The surface this nanobody covered on KdsC, the 3-deoxy-D-manno-octulosonate 8-phosphate phosphatase from Bacteroidota, combined a hydrophobic patch beside the N-terminal helix with a polar stretch of helix ends and loops, where backbone groups lay exposed around an aspartate.

Target sequence: MKNYKEKLKNITTIILDYDGVMTDGKMYITEDGKEIRAGNVKDGYILQLLMKKGFNVVILSGSHAKSIMWRSKSLKINDIHLGVVNKLYEYELIKQKLNITDEEILFIGDDLPDYELMNKVGISVCPADAAQEIKEIADYISRYGGGKGCVREIGEQILKAQNKWMDKDCFEW

Starting nanobody: QLQLVESGGGLVQAGGSMRLSCAASRNIRGLLVGWHRQAPGKQRELVAKIRKGITEYSDSVKGRFTISRDNTKNTVYLQMNSLKVEDTAVYYCAAGKFFEGYSYWGQGTQVTVSS

In silico complex, binder last:
Amino acid sequence: MKNYKEKLKNITTIILDYDGVMTDGKMYITEDGKEIRAGNVKDGYILQLLMKKGFNVVILSGSHAKSIMWRSKSLKINDIHLGVVNKLYEYELIKQKLNITDEEILFIGDDLPDYELMNKVGISVCPADAAQEIKEIADYISRYGGGKGCVREIGEQILKAQNKWMDKDCFEW
Amino acid sequence: QLQLVESGGGLVQAGGSMRLSCAASRNIRGLLVGWHRQAPGKQRELVAKIRKGITEYSDSVKGRFTISRDNTKNTVYLQMNSLKVEDTAVYYCAAGKFFEGYSYWGQGTQVTVSS
């Protein structure tokens, strides 16, 4: 990521799609209709560290799945938006609630429901295995696929850009 | 690949106006697009850039030049008003990913401002 220090210095808020970003897009569905998802521990570490550093972390998903709620809560993420039909509309509500502007916001998305939001946020990122149309408009394409460390990569870059990496908070859970 | 073609340059009197166009061969949504210029014997310099509706201008053109974009036509414009002889240059359109810089360049269009 070239020139990341200048470009990431004003980010205060990270908004995440869930499936295909926090996961690899696979979903195990039980016979009684429950959805099982796998998480990535490195993503969990970086999201908790970002919150320790005062960043807003927001989950923004079209899914109602309890597994997303449980994982997000286990990471102590409180700003969780599930069942979202129109992500751009919900994004405007998030900005108002947090009193932030587009320029402060980085969004990670992977598929067409994310398209208009990707064009609105200050910085848009997608995983390496995002839809082709998303990769075409993203400001940065992660070297990692969804659930394979793309969130970790981006969180690390933000903290490095703001001189908040490799200090005492980084050495504790 | 992305191809960029500039048009609209030519000769204009000082104090006049001119609009440059940069036509892209495909969708430029999500790209950083900039106008750069190179005067004889000088280094190429940024004039104006646009990304997601956010615009920036060099100090030498603020208030006189306006960059805009029409995503339906895959075209970026540079409206140049109150032109000065010092604005004489070859003007280049450039585009690329925000974190990669300008990877694609047009061939340029000459703007000549006469006193």

Numbering runs sequentially along each chain, without an antibody scheme. In the starting design, which served as the first incumbent, CDR2 residues Arg51 and Lys52 converged on target Asp139. CDR3 placed Phe98 and Phe99 against the hydrophobic patch and Lys97 against the target backbone, while CDR1 reached the helix bearing target Tyr115. All structures and binding outcomes described here were computational estimates, and none was measured.

## Trial 1: Lys49

The CDR2 mutation p.Lys49Arg gave a far lower predicted affinity than the incumbent. Lys49 had made no stable contact with the target, and the arginine variant could not be placed reliably, so the contacts did not explain why such a conservative exchange cost so much.

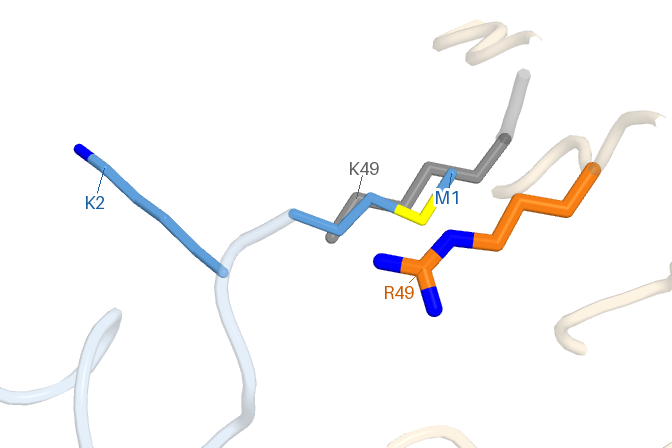
Close-up of p.Lys49Arg near target Met1 and Lys2, with the old side chain gray, the new one orange and target residues blue. The close-ups each come from a single predicted structure, whose polar contacts are dashed; the text follows the consensus of the predictions, so the two can differ.

## Trial 2: Asn27 and Lys52

With p.Asn27Val in CDR1 and p.Lys52Phe in CDR2, the nanobody underperformed badly in silico and had no convincing binding mode. Asn27 had hydrogen-bonded to target Tyr115. Lys52 had formed a salt bridge with target Asp139, rested against Asn119, and hydrogen-bonded to Ser124 and the backbone of Met118 and Val121. Neither new side chain could supply those polar bonds, although the blame could not be divided between them.

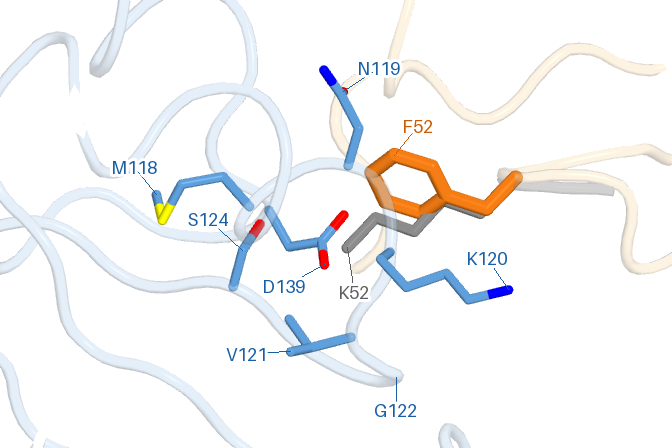
The p.Lys52Phe mutation, overlaid on the earlier pose, with target Met118, Asn119, Val121, Ser124 and Asp139.

## Trial 3: Gly30

Predicted affinity fell steeply with p.Gly30Gln in CDR1. The glycine had only grazed target Asn119, Ile137 and Asp139, and the variant's position on the target was uncertain. There may have been too little room for a side chain, or the loop may have needed a conformation that glycine adopts easily.

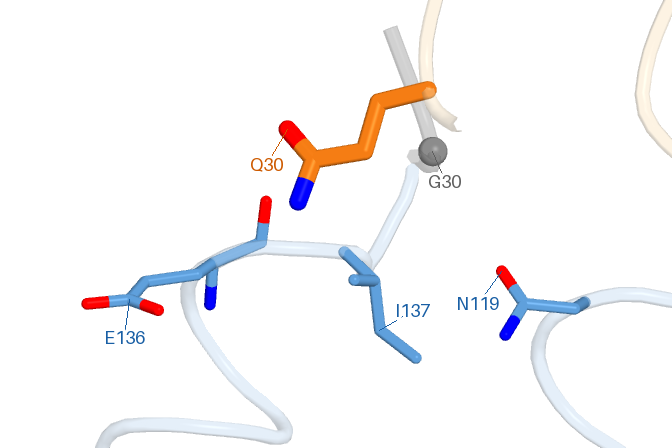
The p.Gly30Gln mutation beside target Asn119, Glu136 and Ile137.

## Trial 4: Asn27 and Arg29

The CDR1 pair p.Asn27Leu and p.Arg29Asn greatly underperformed the incumbent in silico, leaving no dependable model of the complex. Leucine could not keep the hydrogen bond to target Tyr115. Arg29 had lain against target Asn119 and paired with Glu116, a salt bridge unavailable to a neutral asparagine. Either loss, or a change in the shape of the loop, could have contributed.

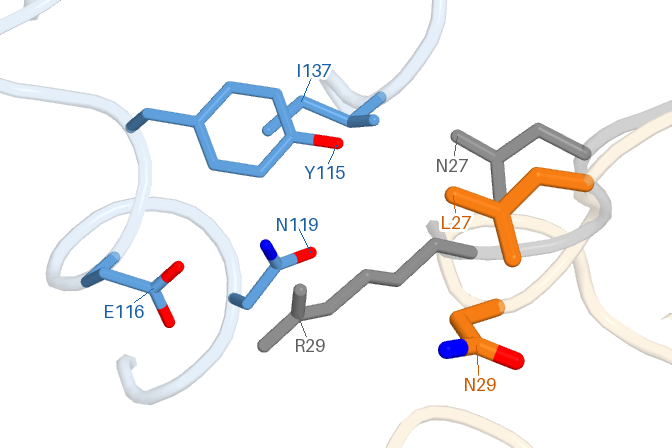
Mutations p.Arg29Asn and p.Asn27Leu, superimposed on the earlier pose, with target Tyr115, Glu116, Asn119 and Ile137.

## Trial 5: Phe99

In CDR3, p.Phe99Pro lowered predicted affinity sharply. The phenyl ring had nestled among target Met1, Tyr4, Lys7, Leu8, Ile123, Asp139 and Tyr140, while the residue's backbone hydrogen-bonded to that of target Lys2. Proline offers much less surface, constrains the loop and lacks an amide hydrogen, any of which might explain why no clear interface emerged.

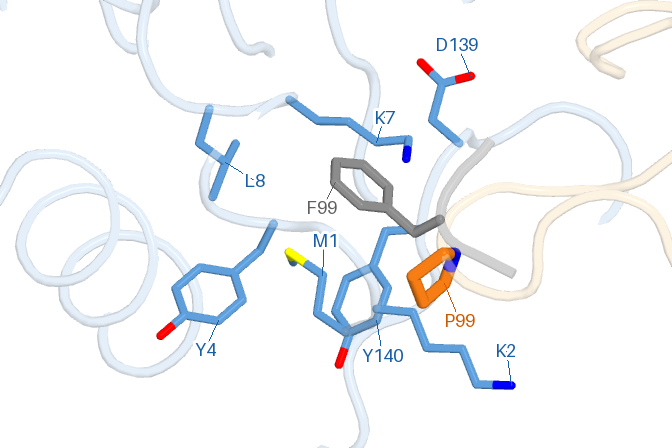
The p.Phe99Pro mutation, laid over the earlier pose, among target Met1, Lys2, Tyr4, Leu8 and Tyr140.

## Trial 6: Asn27 and Phe99

Combining p.Asn27Asp with p.Phe99Tyr produced a much lower predicted affinity and an unsettled binding mode. Aspartate put a charge where a neutral amide had met target Tyr115, and tyrosine added a hydroxyl to the ring in the hydrophobic patch. Burying a hydroxyl without a partner is costly, but this trial did not isolate that effect.

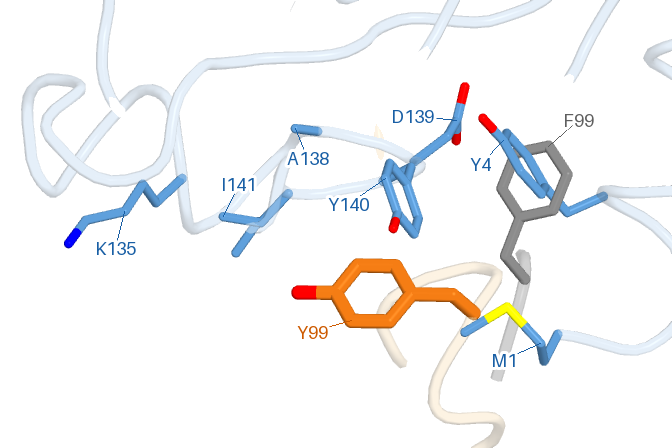
The p.Phe99Tyr mutation with target Met1, Tyr4, Asp139, Tyr140 and Ile141.

## Trial 7: Lys52 and Lys97

The variant carrying p.Lys52Met and p.Lys97Trp underperformed by a wide margin in silico and could not be positioned with confidence. Lys97 had hydrogen-bonded to the backbone of target Lys135, Glu136 and Ala138, at the end of a helix where exposed carbonyls suit an ammonium group. Lys52 had done similar work at target Met118 and Val121. Each mutation removed a positive charge from such a site, and either might have sufficed.

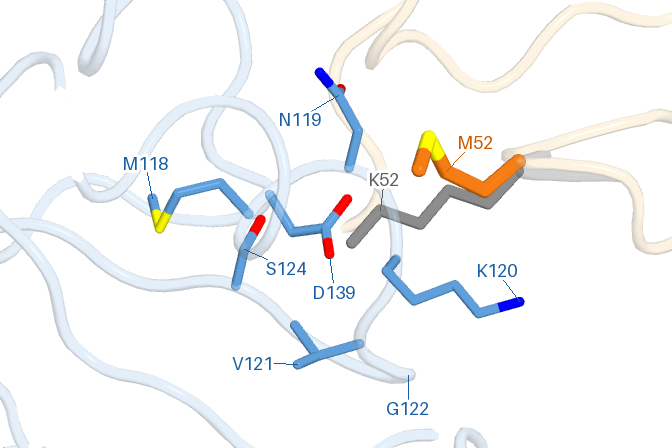
The p.Lys52Met mutation, overlaid on the earlier pose, near target Met118, Val121, Ser124 and Asp139.

## Trial 8: Phe99

On its own, p.Phe99Met left predicted affinity far below the incumbent's. No trustworthy complex was obtained, even though methionine is hydrophobic and fairly large. The patch around target Tyr4, Leu8, Ile123 and Tyr140 therefore seemed to prefer the broad, rigid face of a ring to a flexible chain.

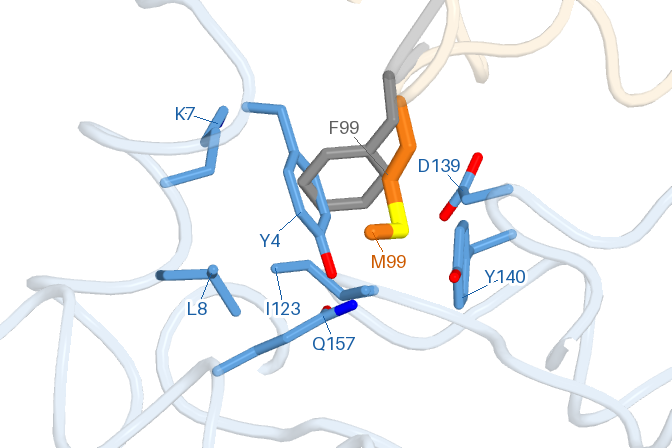
The p.Phe99Met mutation among target Tyr4, Lys7, Leu8, Ile123 and Tyr140.

## Trial 9: Asn27 and Phe98

Together, p.Asn27Tyr and p.Phe98Val underperformed severely in silico, with no well-defined interface. Phe98 had leaned on target Lys7, Ile123 and Asp139, and a short, branched valine may not have reached that surface. The bulky tyrosine, replacing the amide that had bonded to target Tyr115, was also a possible cause.

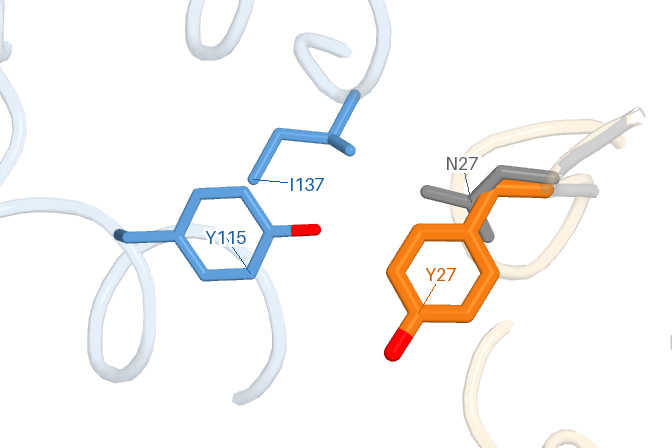
The p.Asn27Tyr mutation, superimposed on the earlier pose, beside target Tyr115 and Ile137.

## Trial 10: Arg51

The CDR2 charge reversal p.Arg51Asp brought a large drop in predicted affinity. Arg51 had formed a salt bridge with target Asp139 and a hydrogen bond to the backbone of Gly122. Aspartate could replace neither and would probably have been repelled by target Asp139, consistent with the lack of a credible bound arrangement.

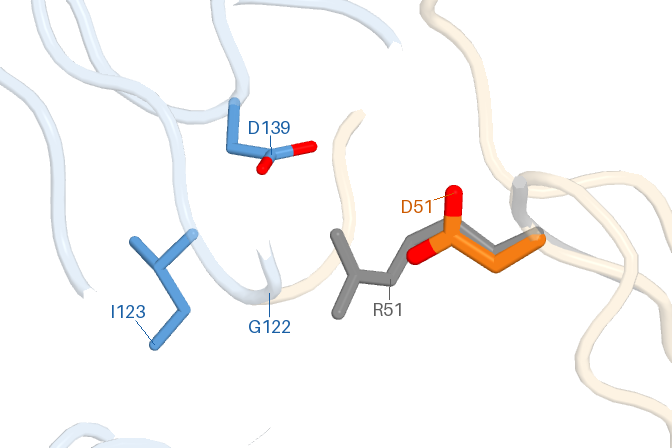
The p.Arg51Asp mutation, laid over the earlier pose, with target Gly122, Ile123 and Asp139.

## Trial 11: Phe99

Predicted affinity was much lower with p.Phe99Val, and the nanobody's placement became doubtful. Valine kept the position nonpolar but was presumably too small to span the patch from target Tyr4 to Tyr140. Alongside proline and methionine, it suggested that this site selected for size and shape as well as hydrophobicity.

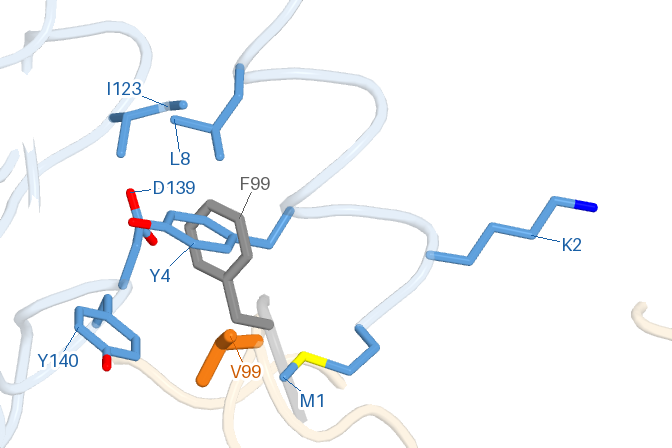
The p.Phe99Val mutation with target Tyr4, Leu8, Ile123 and Tyr140.

## Trial 12: Lys52

The single mutation p.Lys52Leu strongly underperformed the incumbent in silico and yielded no reliable complex. Here a change at Lys52 was separated from any companion. Leucine might have imitated the lysine's packing against target Asn119, but it had nothing to offer Asp139 or the nearby carbonyls, so the charged tip was probably what mattered.

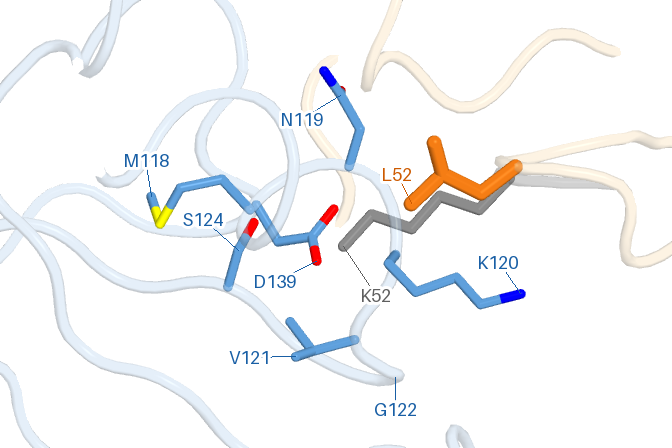
The p.Lys52Leu mutation, overlaid on the earlier pose, with target Met118, Asn119, Val121 and Asp139.

## Trial 13: Arg51

With p.Arg51Asn, predicted affinity was far lower and the binding mode was unresolved. Asparagine can donate hydrogen bonds, but it is short and uncharged. Since a neutral replacement also fared poorly, repulsion was unlikely to be the whole story for aspartate, and the site at target Gly122 and Asp139 appeared to need arginine's reach, its charge or both.

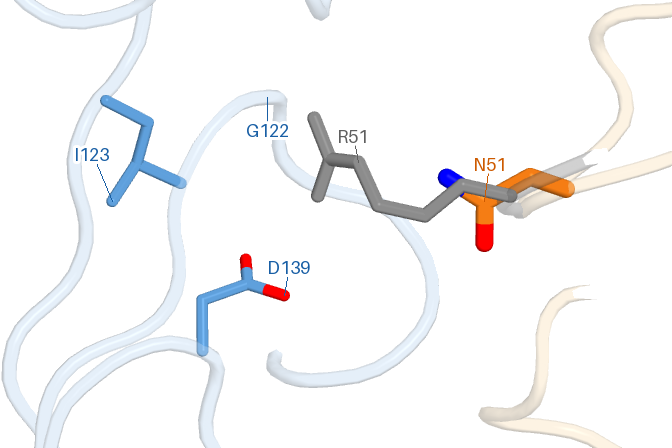
The p.Arg51Asn mutation near target Gly122, Ile123 and Asp139.

## Trial 14: Phe98

The CDR3 mutation p.Phe98Leu outperformed the starting design in silico, and this variant became the incumbent. Leucine kept the contacts with target Lys7 and Asp139, gave up Ile123, and added Asn3 and Tyr4 on the N-terminal helix. A smaller side chain may have fitted more comfortably against that helix.

The neighbours adjusted too. Binder Lys97 gained packing against target Ile141, while binder Phe99 lost its contacts with target Met1 and Lys7. Binder Arg51 came close to the like charge of target Lys7, a potential penalty that the rest of the change apparently outweighed.

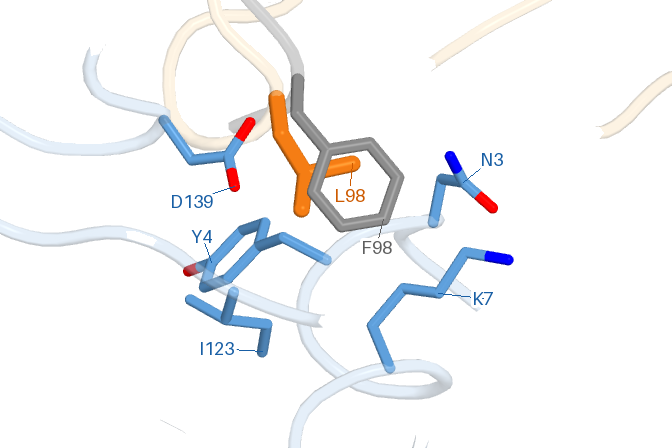
The p.Phe98Leu mutation with target Asn3, Tyr4, Lys7, Ile123 and Asp139.

## Trial 15: Leu32 and Lys49

Adding p.Leu32Glu in CDR1 and p.Lys49Arg in CDR2 raised predicted affinity, and both joined Leu98 in the new incumbent. Leu32 had made no lasting target contact, and Lys49 had only brushed target Asn3. Now Glu32 and Arg49 both hydrogen-bonded to that asparagine, whose amide can donate as well as accept, and Arg49 also packed against it.

Elsewhere, binder Glu56 gained a salt bridge with target Lys7, and binder Arg51 settled against target Asp139. Binder Asn27 and Arg29 lost their contacts with target Tyr115, Glu116 and Asn119, which suggested that these were dispensable here. The same p.Lys49Arg had been very damaging in the first trial, so its effect probably depended on Glu32, Leu98 or both. Neither new mutation could be credited alone.

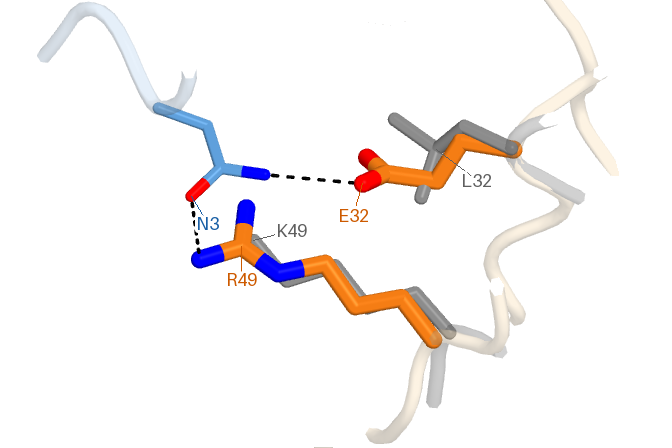
Mutations p.Lys49Arg and p.Leu32Glu around target Asn3.

## Trial 16: Arg49 and Ile54

The CDR2 mutations p.Arg49Asn and p.Ile54Phe gave a far higher predicted affinity, and both were carried forward. Ile54 had only skimmed target Glu103 in the incumbent, whereas Phe54 lay across target Asp102, Glu103, Val121 and Gly122. Asn49 retained just a glancing contact with target Asn3, and binder Lys52 regained its hydrogen bond to the backbone of target Met118.

A flat ring can cover the backbone left exposed by a glycine and the aliphatic parts of nearby side chains, which made Phe54 the more obvious explanation. However, removing the bulk and charge of Arg49 might also have helped, and the two were not tested separately.

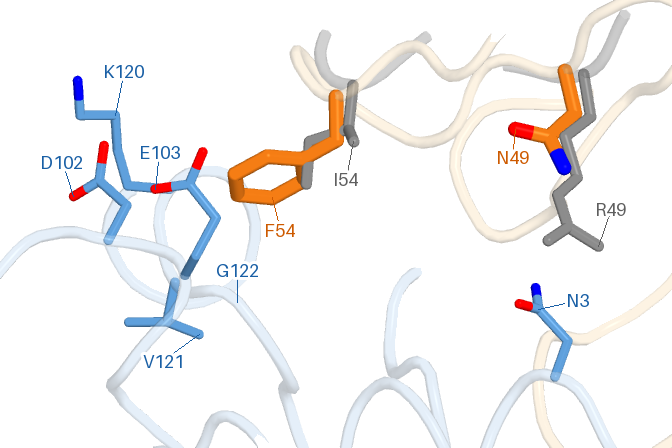
Mutations p.Ile54Phe and p.Arg49Asn with target Asn3, Asp102, Glu103, Val121 and Gly122.

## Trial 17: Lys52 and Leu98

Against this incumbent, p.Lys52Asn with p.Leu98Ile underperformed heavily in silico, and the complex was no longer well defined. Asparagine lacked the charge to pair with target Asp139 and was probably too short to reach the backbone of Met118 and Val121. Isoleucine moved the branch point of a side chain that had fitted against target Asn3, Tyr4, Lys7 and Asp139. Given the result with p.Lys52Leu, losing the lysine could have been enough, leaving the effect of isoleucine unknown.

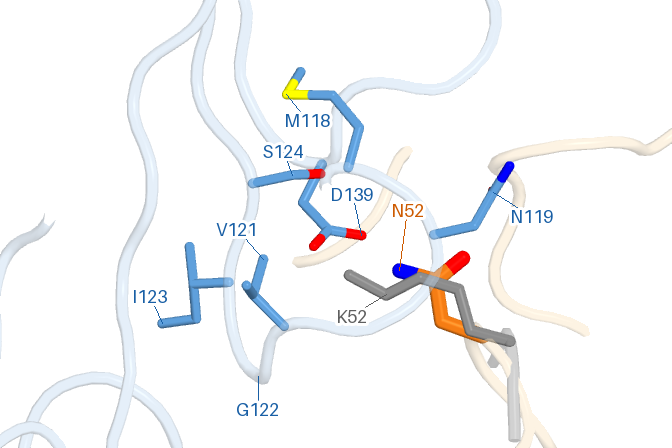
The p.Lys52Asn mutation, superimposed on the earlier pose, with target Met118, Asn119, Val121 and Asp139.

## Trial 18: Gly30 and Lys97

Pairing p.Gly30Leu with p.Lys97Gly sent predicted affinity far lower, and the incumbent was retained. Gly30 had lightly touched target Glu136, Ile137 and Ala138, while Lys97 had bonded to the backbone at the same helix end. Leucine may have crowded this spot as glycine removed the lysine's bonds, but with no secure model of the variant both remained inferences.

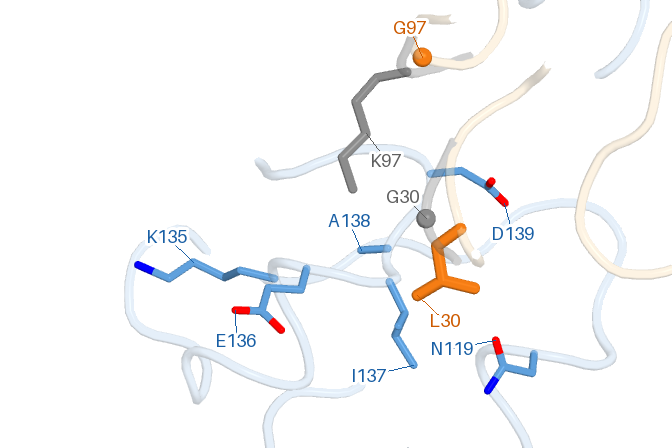
Mutations p.Lys97Gly and p.Gly30Leu, laid over the earlier pose, with target Lys135, Glu136, Ile137 and Ala138.

## The best design and what the target favored

The best design came from trial 16 and differed from the start by p.Leu32Glu, p.Lys49Asn, p.Ile54Phe and p.Phe98Leu. It far outperformed the starting nanobody in silico, and its interface was predicted with confidence.

Final nanobody: QLQLVESGGGLVQAGGSMRLSCAASRNIRGLEVGWHRQAPGKQRELVANIRKGFTEYSDSVKGRFTISRDNTKNTVYLQMNSLKVEDTAVYYCAAGKLFEGYSYWGQGTQVTVSS

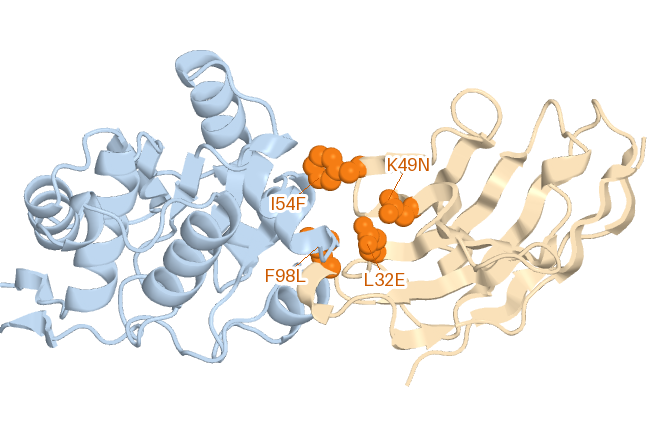
The whole final complex, with the target pale blue, the binder pale orange and the side chains that differ from the start as orange spheres.

The predictions favored long, positively charged side chains at binder positions 51, 52 and 97. Arg51 and Lys52 paired with target Asp139 while bonding to the nearby backbone, and Lys97 met the carbonyls at a helix end, although it was only ever mutated alongside another residue. For the hydrophobic patch, the preferred residue at binder position 99 was phenylalanine, which finally lay against target Tyr4, Leu8, Ile123, Tyr140 and Ile154, with leucine preferred over phenylalanine at position 98.

Around this core, the best model had an aromatic ring at binder position 54 over target Val121 and Gly122, together with a small, neutral Asn49. It also had acidic side chains at binder positions 32 and 56, facing target Asn3 and Lys7 respectively. The support for positions 32, 49 and 54 came from paired mutations, and that for position 56 from its contact alone.

The predictions argued against removing or reversing the charge at binder position 51, making position 52 hydrophobic, replacing the ring at position 99 with a nonaromatic side chain, and putting a large residue in place of Gly30. Arginine at position 49 was tolerated in only one of the two settings tried, so even a conservative mutation had to be judged with its neighbours.